# Side-chain swaps in a nanobody designed against a lipoprotein

Target lipoprotein: MFKTSRGRSLALKAFLATALIGISGCASDIMKNYIGQPVESVVLDYGPPTTVVELGPGERAYQWRKISTNVVSGSSSGEVRHTKHGTEYEETETPGYVERQECFYTFYARSSGGRWFITNFRKPKLECE

Starting nanobody (VHH): QVQLVESGGGLVQAGGSLRLSCAASGSISNVLYEGWYRQAPGKQRELVATISSGGRTSYADSVKGRFTISRDNAKNTVYLQMNSLKPEDTAVYYCRHLLIEDDPLREYWGQGTQVTVSS

A model of the two together, with the target as the first chain:
């Protein structure tokens, strides 16, 4: 139950990819706020859509593609060995890497008065919330 | 990948009827919309009819009452029944499937079938 009139750009930042999504600030909750608004409201917040597809007479889908990068830290682990001469330590390292996450945010709109108004949205993938 | 094959086009006299078929092959469980479009020589492609995954249909004003779109899920086939055909219905008719559950949005088109209505 969060009402916010701030810009919606925060939810689509490059570092938004997580597998375990909290219930607050989910992309779905933000997208719900656009229902009933003209498509231009989303454009002002997030720029032009990546894809616009006509569904039927007076019906469209508008889709935004967001690429984020997720830096997975390297790790190291140690193994302690007990020998007859004392304790020895051996270390193993796993290097880090960069993971790319591709997310899609889709709104449905209907035509009214020469303008397009959002009627619904598609819930994004969990890792994109 | 989805492949779409249209059939049922041909030459017909004004007032006649044709039934177009669009058979889909491949993985089609995620279809959001299916539809028919047409393109007459020298004109832009235009929407004719659509059917949603839930069965809701929509038609262009120029064909409303004459054309009927339907779907047979068992055969993975979409039909366009065209009645009371007019010379202005002459065009290449294309089947389109729109998939969205496998991001990104994907449009699949058939190669088209010619419909010619003689006066």
């Amino acid at each position: 139950m969060f009402k916010t009139s701030r810009g919606r750009s925060l939810a689509l930042k490059a570092f938004l990819a997580t597998a375990l999504i909290g219930i607050s600030g989910c992309a779905s909750d933000i997208m719900k706020n656009y229902i009933g608004q003209p498509v231009e409201s989303v454009v002002l917040d997030y720029g032009p859509p990546t894809t616009v597809v006509e569904l039927g007479p007076g019906e469209r889908a508008y889709q935004w593609r967001k690429i984020s990068t997720n830096v997975v830290s390297g790790s190291s682990s140690g193994e302690v060995r007990h020998t007859k001469h004392g304790t020895e330590y051996e270390e193993t390292e796993t290097p880090g890497y960069v993971e790319r996450q591709e997310c899609f945010y889709t709104f449905y709109a209907r035509s009214s008065g020469g303008r397009w108004f959002i009627t619904n949205f598609r819930k994004p993938k969990l890792e994109c919330e | 990948q989805v492949q779409l094959v249209e059939s049922g086009g041909g030459l017909v006299q004004a007032g006649g009827s044709l039934r177009l078929s669009c058979a889909a092959s491949g993985s089609i469980s995620n279809v959001l919309y299916e539809g028919w479009y047409r393109q007459a020589p020298g004109k832009q492609r235009e929407l004719v009819a659509t059917i949603s995954s839930g069965g809701r249909t929509s038609y262009a004003d120029s064909v409303k009452g004459r054309f009927t779109i339907s779907r047979d899920n068992a055969k993975n086939t979409v039909y366009l029944q065209m009645n009371s055909l007019k010379p202005e219905d002459t065009a290449v008719y294309y089947c389109r499937h729109l998939l969205i559950e496998d991001d990104p949005l994907r449009e699949y088109w058939g190669q088209g079938t010619q419909v010619t209505v003689s006066s």

The site lay mainly on the target's strands, where Val53, Leu55, Ala61, Phe104, Thr106 and Tyr108 offered a packing surface alongside the polar Gln63 and the charged Glu54, Glu59 and Arg110. Target loops contributed Pro57, Pro124 and the basic residues Arg122 and Lys125. Residues are numbered sequentially along each chain, without an antibody numbering scheme.

In the starting design, the binder's CDR1, CDR2 and framework met the target between Leu55 and Glu59, while CDR3 reached target Val53, Glu54, Gln63, Phe104 and Arg122. Each variant carried a single swap and was compared with its parent, the best design up to that point. All structures and binding effects described here were computed, not measured.

## I100V

The I100V swap in CDR3 was predicted to be harmless but no improvement, so the parent was retained. Binder Ile100 had rested against target Arg122, and valine, shorter by a carbon, did the same. The extra methyl group apparently contributed little.

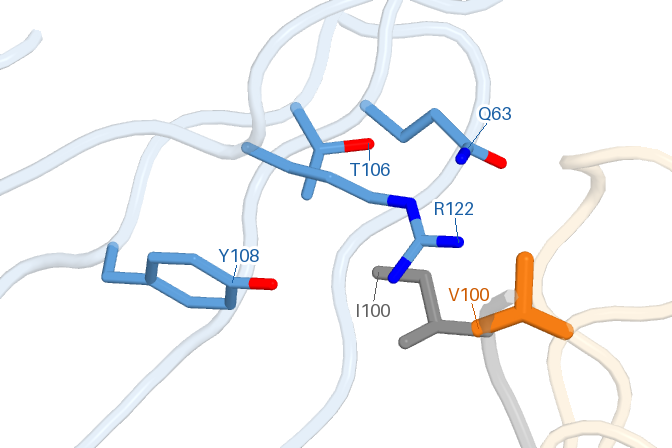
The I100V swap, with the old side chain in gray, the new one in orange, and target Gln63, Thr106, Tyr108 and Arg122 in blue. In every panel, a dashed line is a polar contact in that particular model; the description keeps to bonds found in a majority of the models.

## Y33M

In CDR1, Y33M ranked about level with the parent and was not kept. Binder Tyr33 had lain against target Leu55 and hydrogen-bonded to target Glu59. Methionine preserved the nonpolar contact but gave up the hydrogen bond, suggesting that a neutral partner for this carboxylate was worth little.

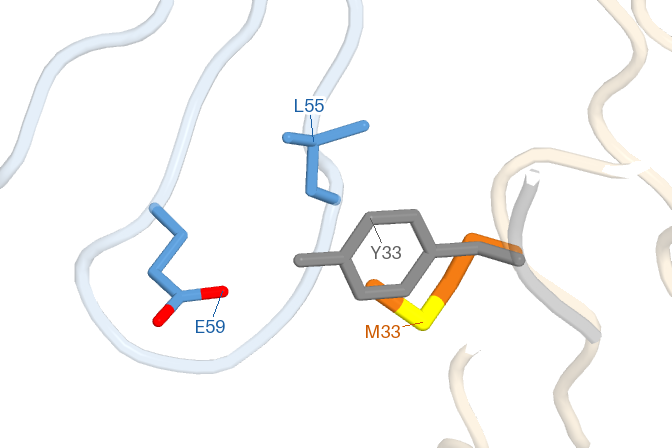
The Y33M swap beside target Leu55 and Glu59.

## Y33R

Predicted binding was much stronger with Y33R, and this variant became the parent. Binder Arg33 still touched target Leu55, but formed a salt bridge with target Glu59 in place of the tyrosine's hydrogen bond. Elsewhere, binder Tyr37 gained a hydrogen bond to target Glu54. Arginine probably suited this spot because its aliphatic stem could cover the leucine while its tip supplied a positive charge that both tyrosine and methionine lacked.

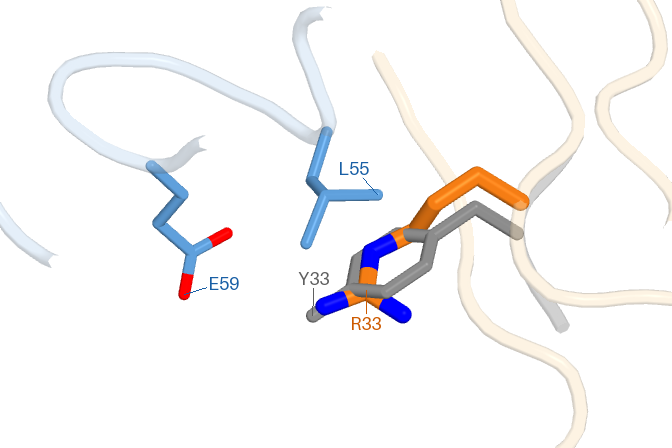
The Y33R swap with target Leu55 and Glu59.

## L105F

The predicted effect of L105F in CDR3 was negative, and leucine stayed. Binder Leu105 had contacted target Val53 and Gln63, with a backbone hydrogen bond to the latter. Phenylalanine kept these interactions and also reached target Ala61 and Thr106. The broader contact did not explain the lower rank, although a rigid ring may have fitted less comfortably against the strands.

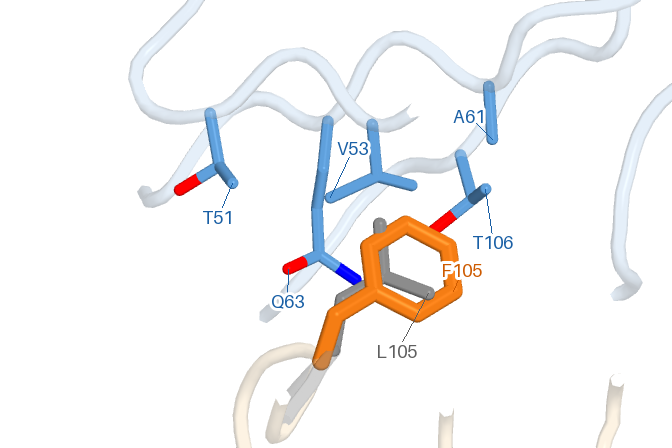
The L105F swap among target Thr51, Val53, Ala61, Gln63 and Thr106.

## R96M

R96M, also in CDR3, was predicted to be severely damaging and was discarded. Binder Arg96 had donated a hydrogen bond to the backbone of target Glu54, which a methionine side chain cannot do. The variant could not be placed reliably on the target, so its contacts were unknown. One plausible reading was that the arginine helped fix the binder against this strand.

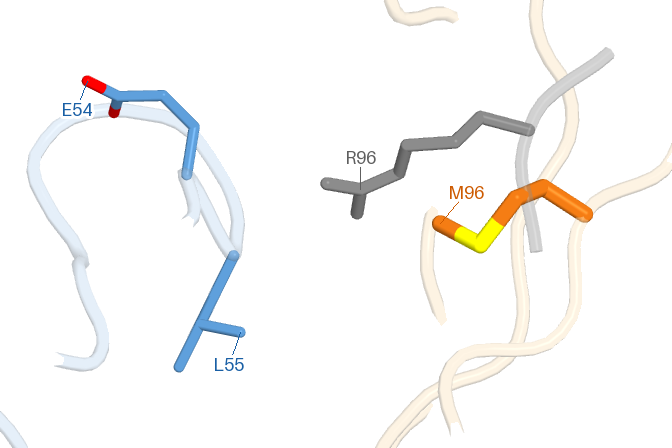
The R96M swap near target Glu54 and Leu55.

## I100F

The I100F variant ranked higher and became the parent, now carrying Y33R+I100F. Binder Phe100 kept the isoleucine's contact with target Arg122 and extended to target Thr106. Some interactions disappeared: binder Tyr37 lost its hydrogen bond to target Glu54, and binder Leu105 and Glu107 no longer packed against target Gln63 and Val53, respectively. Since isoleucine and valine had been interchangeable, the benefit probably came from the ring's longer reach and flat face, which can lie well against an arginine.

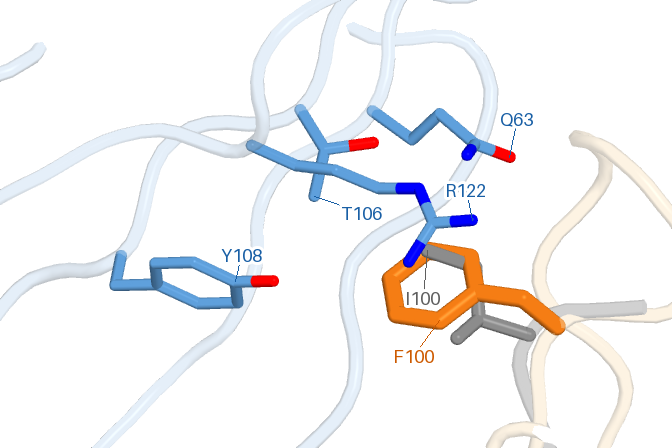
The I100F swap with target Gln63, Thr106, Tyr108 and Arg122.

## R33Y

Restoring the original CDR1 residue with R33Y made predicted binding much weaker, so Arg33 remained. Contact with target Leu55 persisted, but the salt bridge to target Glu59 reverted to a hydrogen bond. Binder Arg96 gained a hydrogen bond to the backbone of target Leu55, and binder Leu98 came to touch the same residue, yet these did not compensate. The reversal supported the importance of the charge pair, this time with binder Phe100 present.

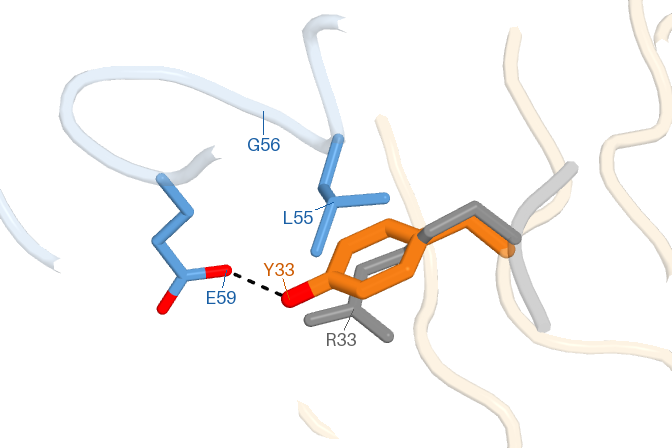
The R33Y swap beside target Leu55, Gly56 and Glu59.

## P104E

P104E in CDR3 was predicted to be advantageous and was carried forward with Y33R+I100F. Binder Glu104 lay against target Phe104, just as the proline had. The differences appeared in its neighbors: binder Asp102 now contacted target Lys125, and binder Asp103 hydrogen-bonded to that lysine's backbone. Removing proline's constraint may have let the loop settle closer, and added negative charge may have suited this basic part of the target.

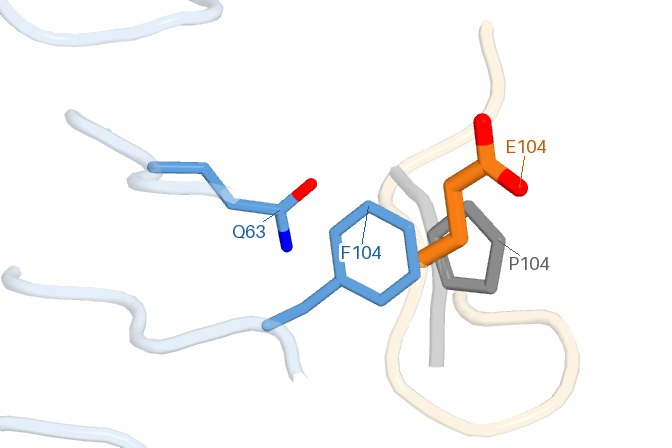
The P104E swap with target Gln63 and Phe104.

## E104D

Shortening the new side chain with E104D had an essentially neutral predicted effect, and the parent kept glutamate. Either acid at binder position 104 made contact with target Phe104, so exact length seemed unimportant. Because both are negatively charged and both free the backbone from proline's ring, this variant could not distinguish between the explanations for P104E.

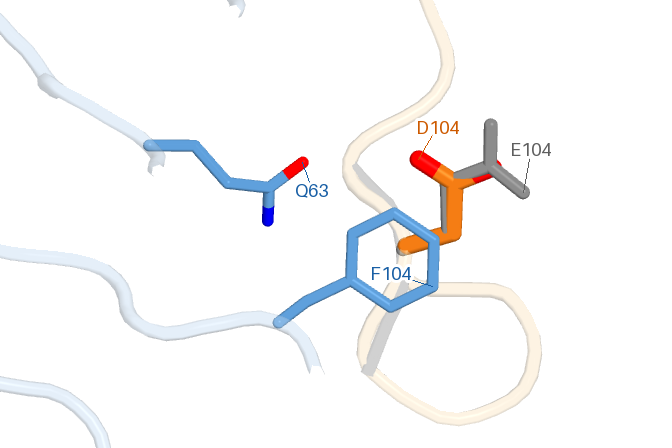
The E104D swap near target Gln63 and Phe104.

## D103V

The neighboring CDR3 swap D103V ranked far lower and was dropped. Binder Asp103 had formed a salt bridge with target Arg122 and a hydrogen bond to the backbone of target Lys125. Valine lost both, although it retained the packing against target Phe104 and Lys125 and the backbone hydrogen bond to target Gln63.

Farther away, binder Leu32 lost contact with target Tyr108, binder Arg33 lost a hydrogen bond to the backbone of target Leu55, and binder Arg56 lost its salt bridge to target Glu59. The carboxylate therefore seemed to help position the binder as a whole.

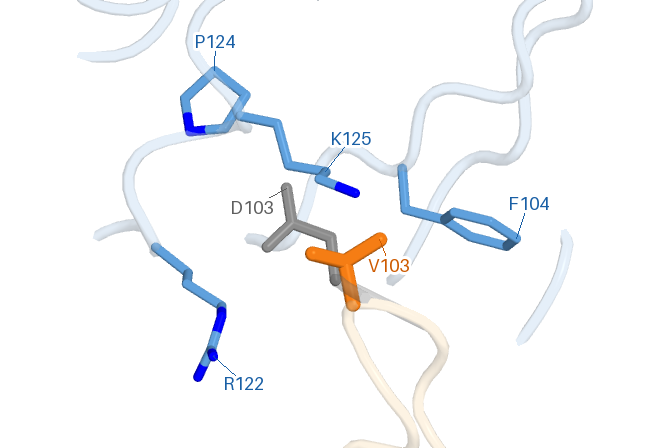
The D103V swap among target Phe104, Arg122, Pro124 and Lys125.

## R56N

In CDR2, R56N was predicted to be tolerated, without displacing the parent. Binder Arg56 had formed a salt bridge with target Glu59 while sitting near the positive charge of target Arg110. Asparagine made no persistent contact with the target. Losing an attraction and a repulsion together may have left the balance about even.

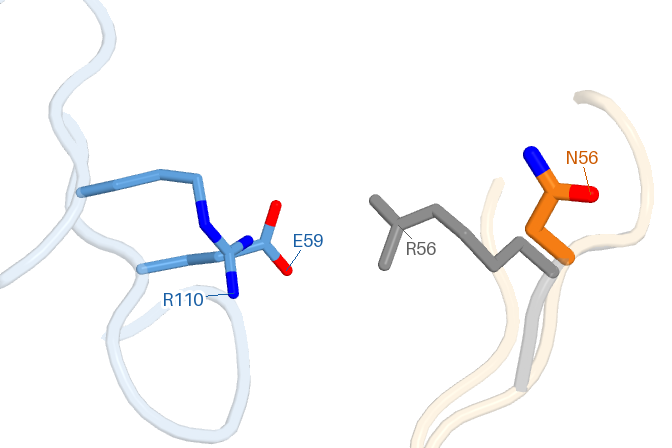
The R56N swap with target Glu59 and Arg110.

## R56L

R56L left predicted binding about unchanged, and arginine again stayed. Leucine gave up the salt bridge to target Glu59 and found no lasting partner. Binder Leu47 gained contact with target Glu54, while binder Arg33 lost its hydrogen bond to the backbone of target Leu55. With charged, polar and nonpolar residues ranking alike, binder position 56 appeared to contribute little overall.

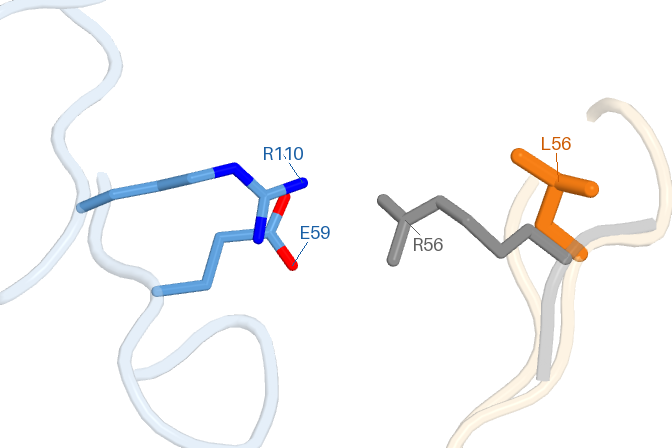
The R56L swap near target Glu59 and Arg110.

## L105P

The L105P swap was predicted to be very harmful and was not adopted. Proline still touched target Val53, but the backbone hydrogen bond from binder position 105 to target Gln63 disappeared. Binder Asp102 also lost its packing and salt bridge with target Lys125, and binder Arg33 its hydrogen bond to the backbone of target Leu55. Proline has no amide hydrogen to donate and restricts backbone geometry, so it probably both removed an anchor and distorted CDR3.

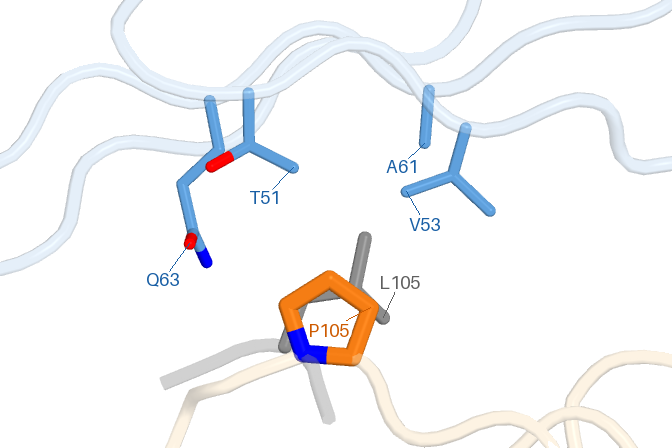
The L105P swap beside target Thr51, Val53, Ala61 and Gln63.

## L105Y

With L105Y, predicted binding was weaker, and the parent stood. Tyrosine kept the leucine's interactions, spread onto target Leu55, Ala61, Gln63 and Tyr108, and hydrogen-bonded to the last of these. Binder Glu107 also regained contact with target Val53. However, binder Leu32 lost contact with target Leu55 and Tyr108, and binder Arg33 lost its salt bridge to target Glu59. Together with L105F, this suggested that an aromatic ring was too bulky here, in this case perhaps displacing CDR1.

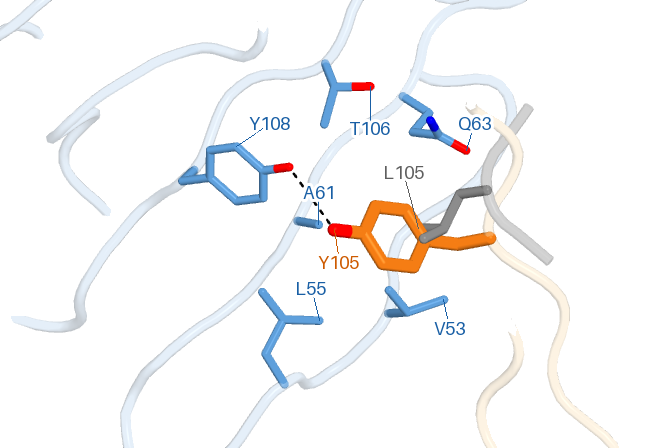
The L105Y swap among target Val53, Leu55, Ala61, Gln63, Thr106 and Tyr108.

## L105K

L105K had a strongly negative predicted effect and was set aside. Whereas binder Leu105 had sat against target Val53, the lysine variant yielded no dependable bound arrangement from which to read contacts. The cost of burying a charge against a largely nonpolar patch was a possible cause.

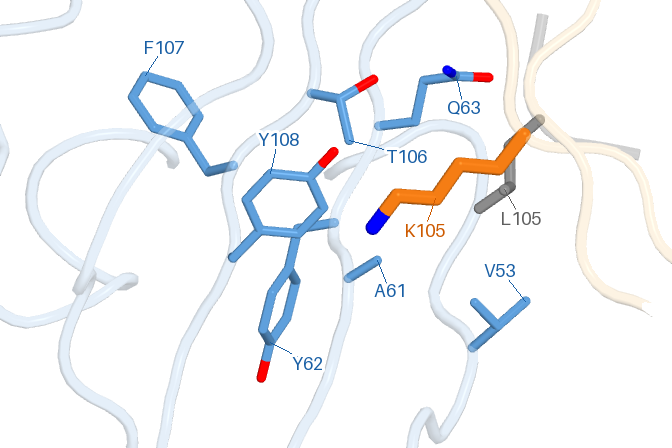
The L105K variant laid onto the parent's pose, with target Val53, Ala61, Tyr62, Gln63, Thr106, Phe107 and Tyr108.

## L105M

L105M was predicted to be harmless, ranking alongside the parent without replacing it. Methionine preserved the contact with target Val53 and the backbone hydrogen bond to target Gln63, and added packing against target Thr51, Ala61 and Gln63. A flexible nonpolar chain apparently fitted where the rings had not, although its wider contact brought no predicted gain.

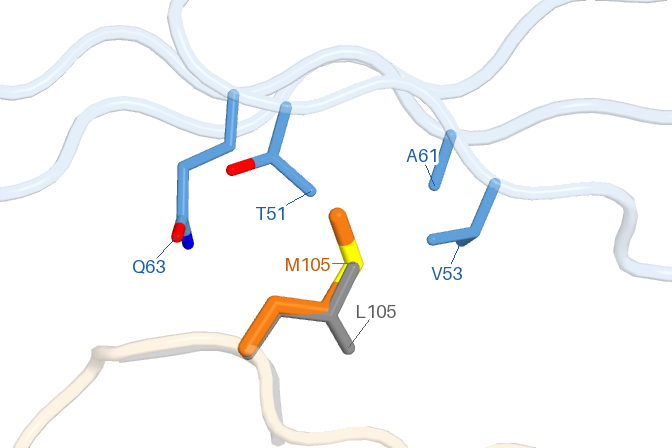
The L105M swap with target Thr51, Val53, Ala61 and Gln63.

## Y33R+I100F+P104E

The best design overall carried Y33R+I100F+P104E. It ranked far higher than the starting nanobody, and its interface was predicted with confidence.

Final nanobody: QVQLVESGGGLVQAGGSLRLSCAASGSISNVLREGWYRQAPGKQRELVATISSGGRTSYADSVKGRFTISRDNAKNTVYLQMNSLKPEDTAVYYCRHLLFEDDELREYWGQGTQVTVSS

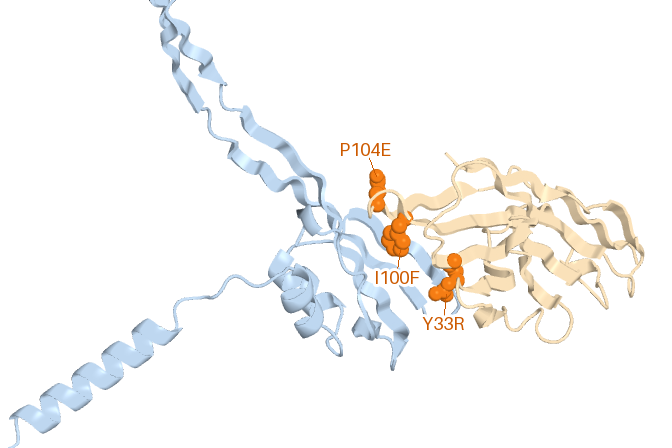
The whole final complex, with the target in pale blue, the binder in pale orange, and the side chains changed by Y33R+I100F+P104E as orange spheres.

## What this target wants from a binder

The predictions favored well-placed polar anchors around modest nonpolar packing. On the binder, these were Arg33 to pair with target Glu59 and cover Leu55, Arg96 to hold the backbone of target Glu54, and Asp103 to engage target Arg122 and the Lys125 backbone. Replacing any of them with the uncharged residue tried carried a large predicted cost. A salt bridge alone did not mark an anchor, since binder Arg56, close to target Arg110, was replaceable.

Elsewhere in CDR3, the predictions favored phenylalanine at binder position 100, against target Thr106 and Arg122, and either acidic residue over proline at binder position 104. Binder position 105 did best with leucine or methionine, which covered target Val53 and preserved the backbone hydrogen bond to target Gln63. Proline and lysine were strongly disfavored there, and aromatic rings ranked lower even though they touched more of the target.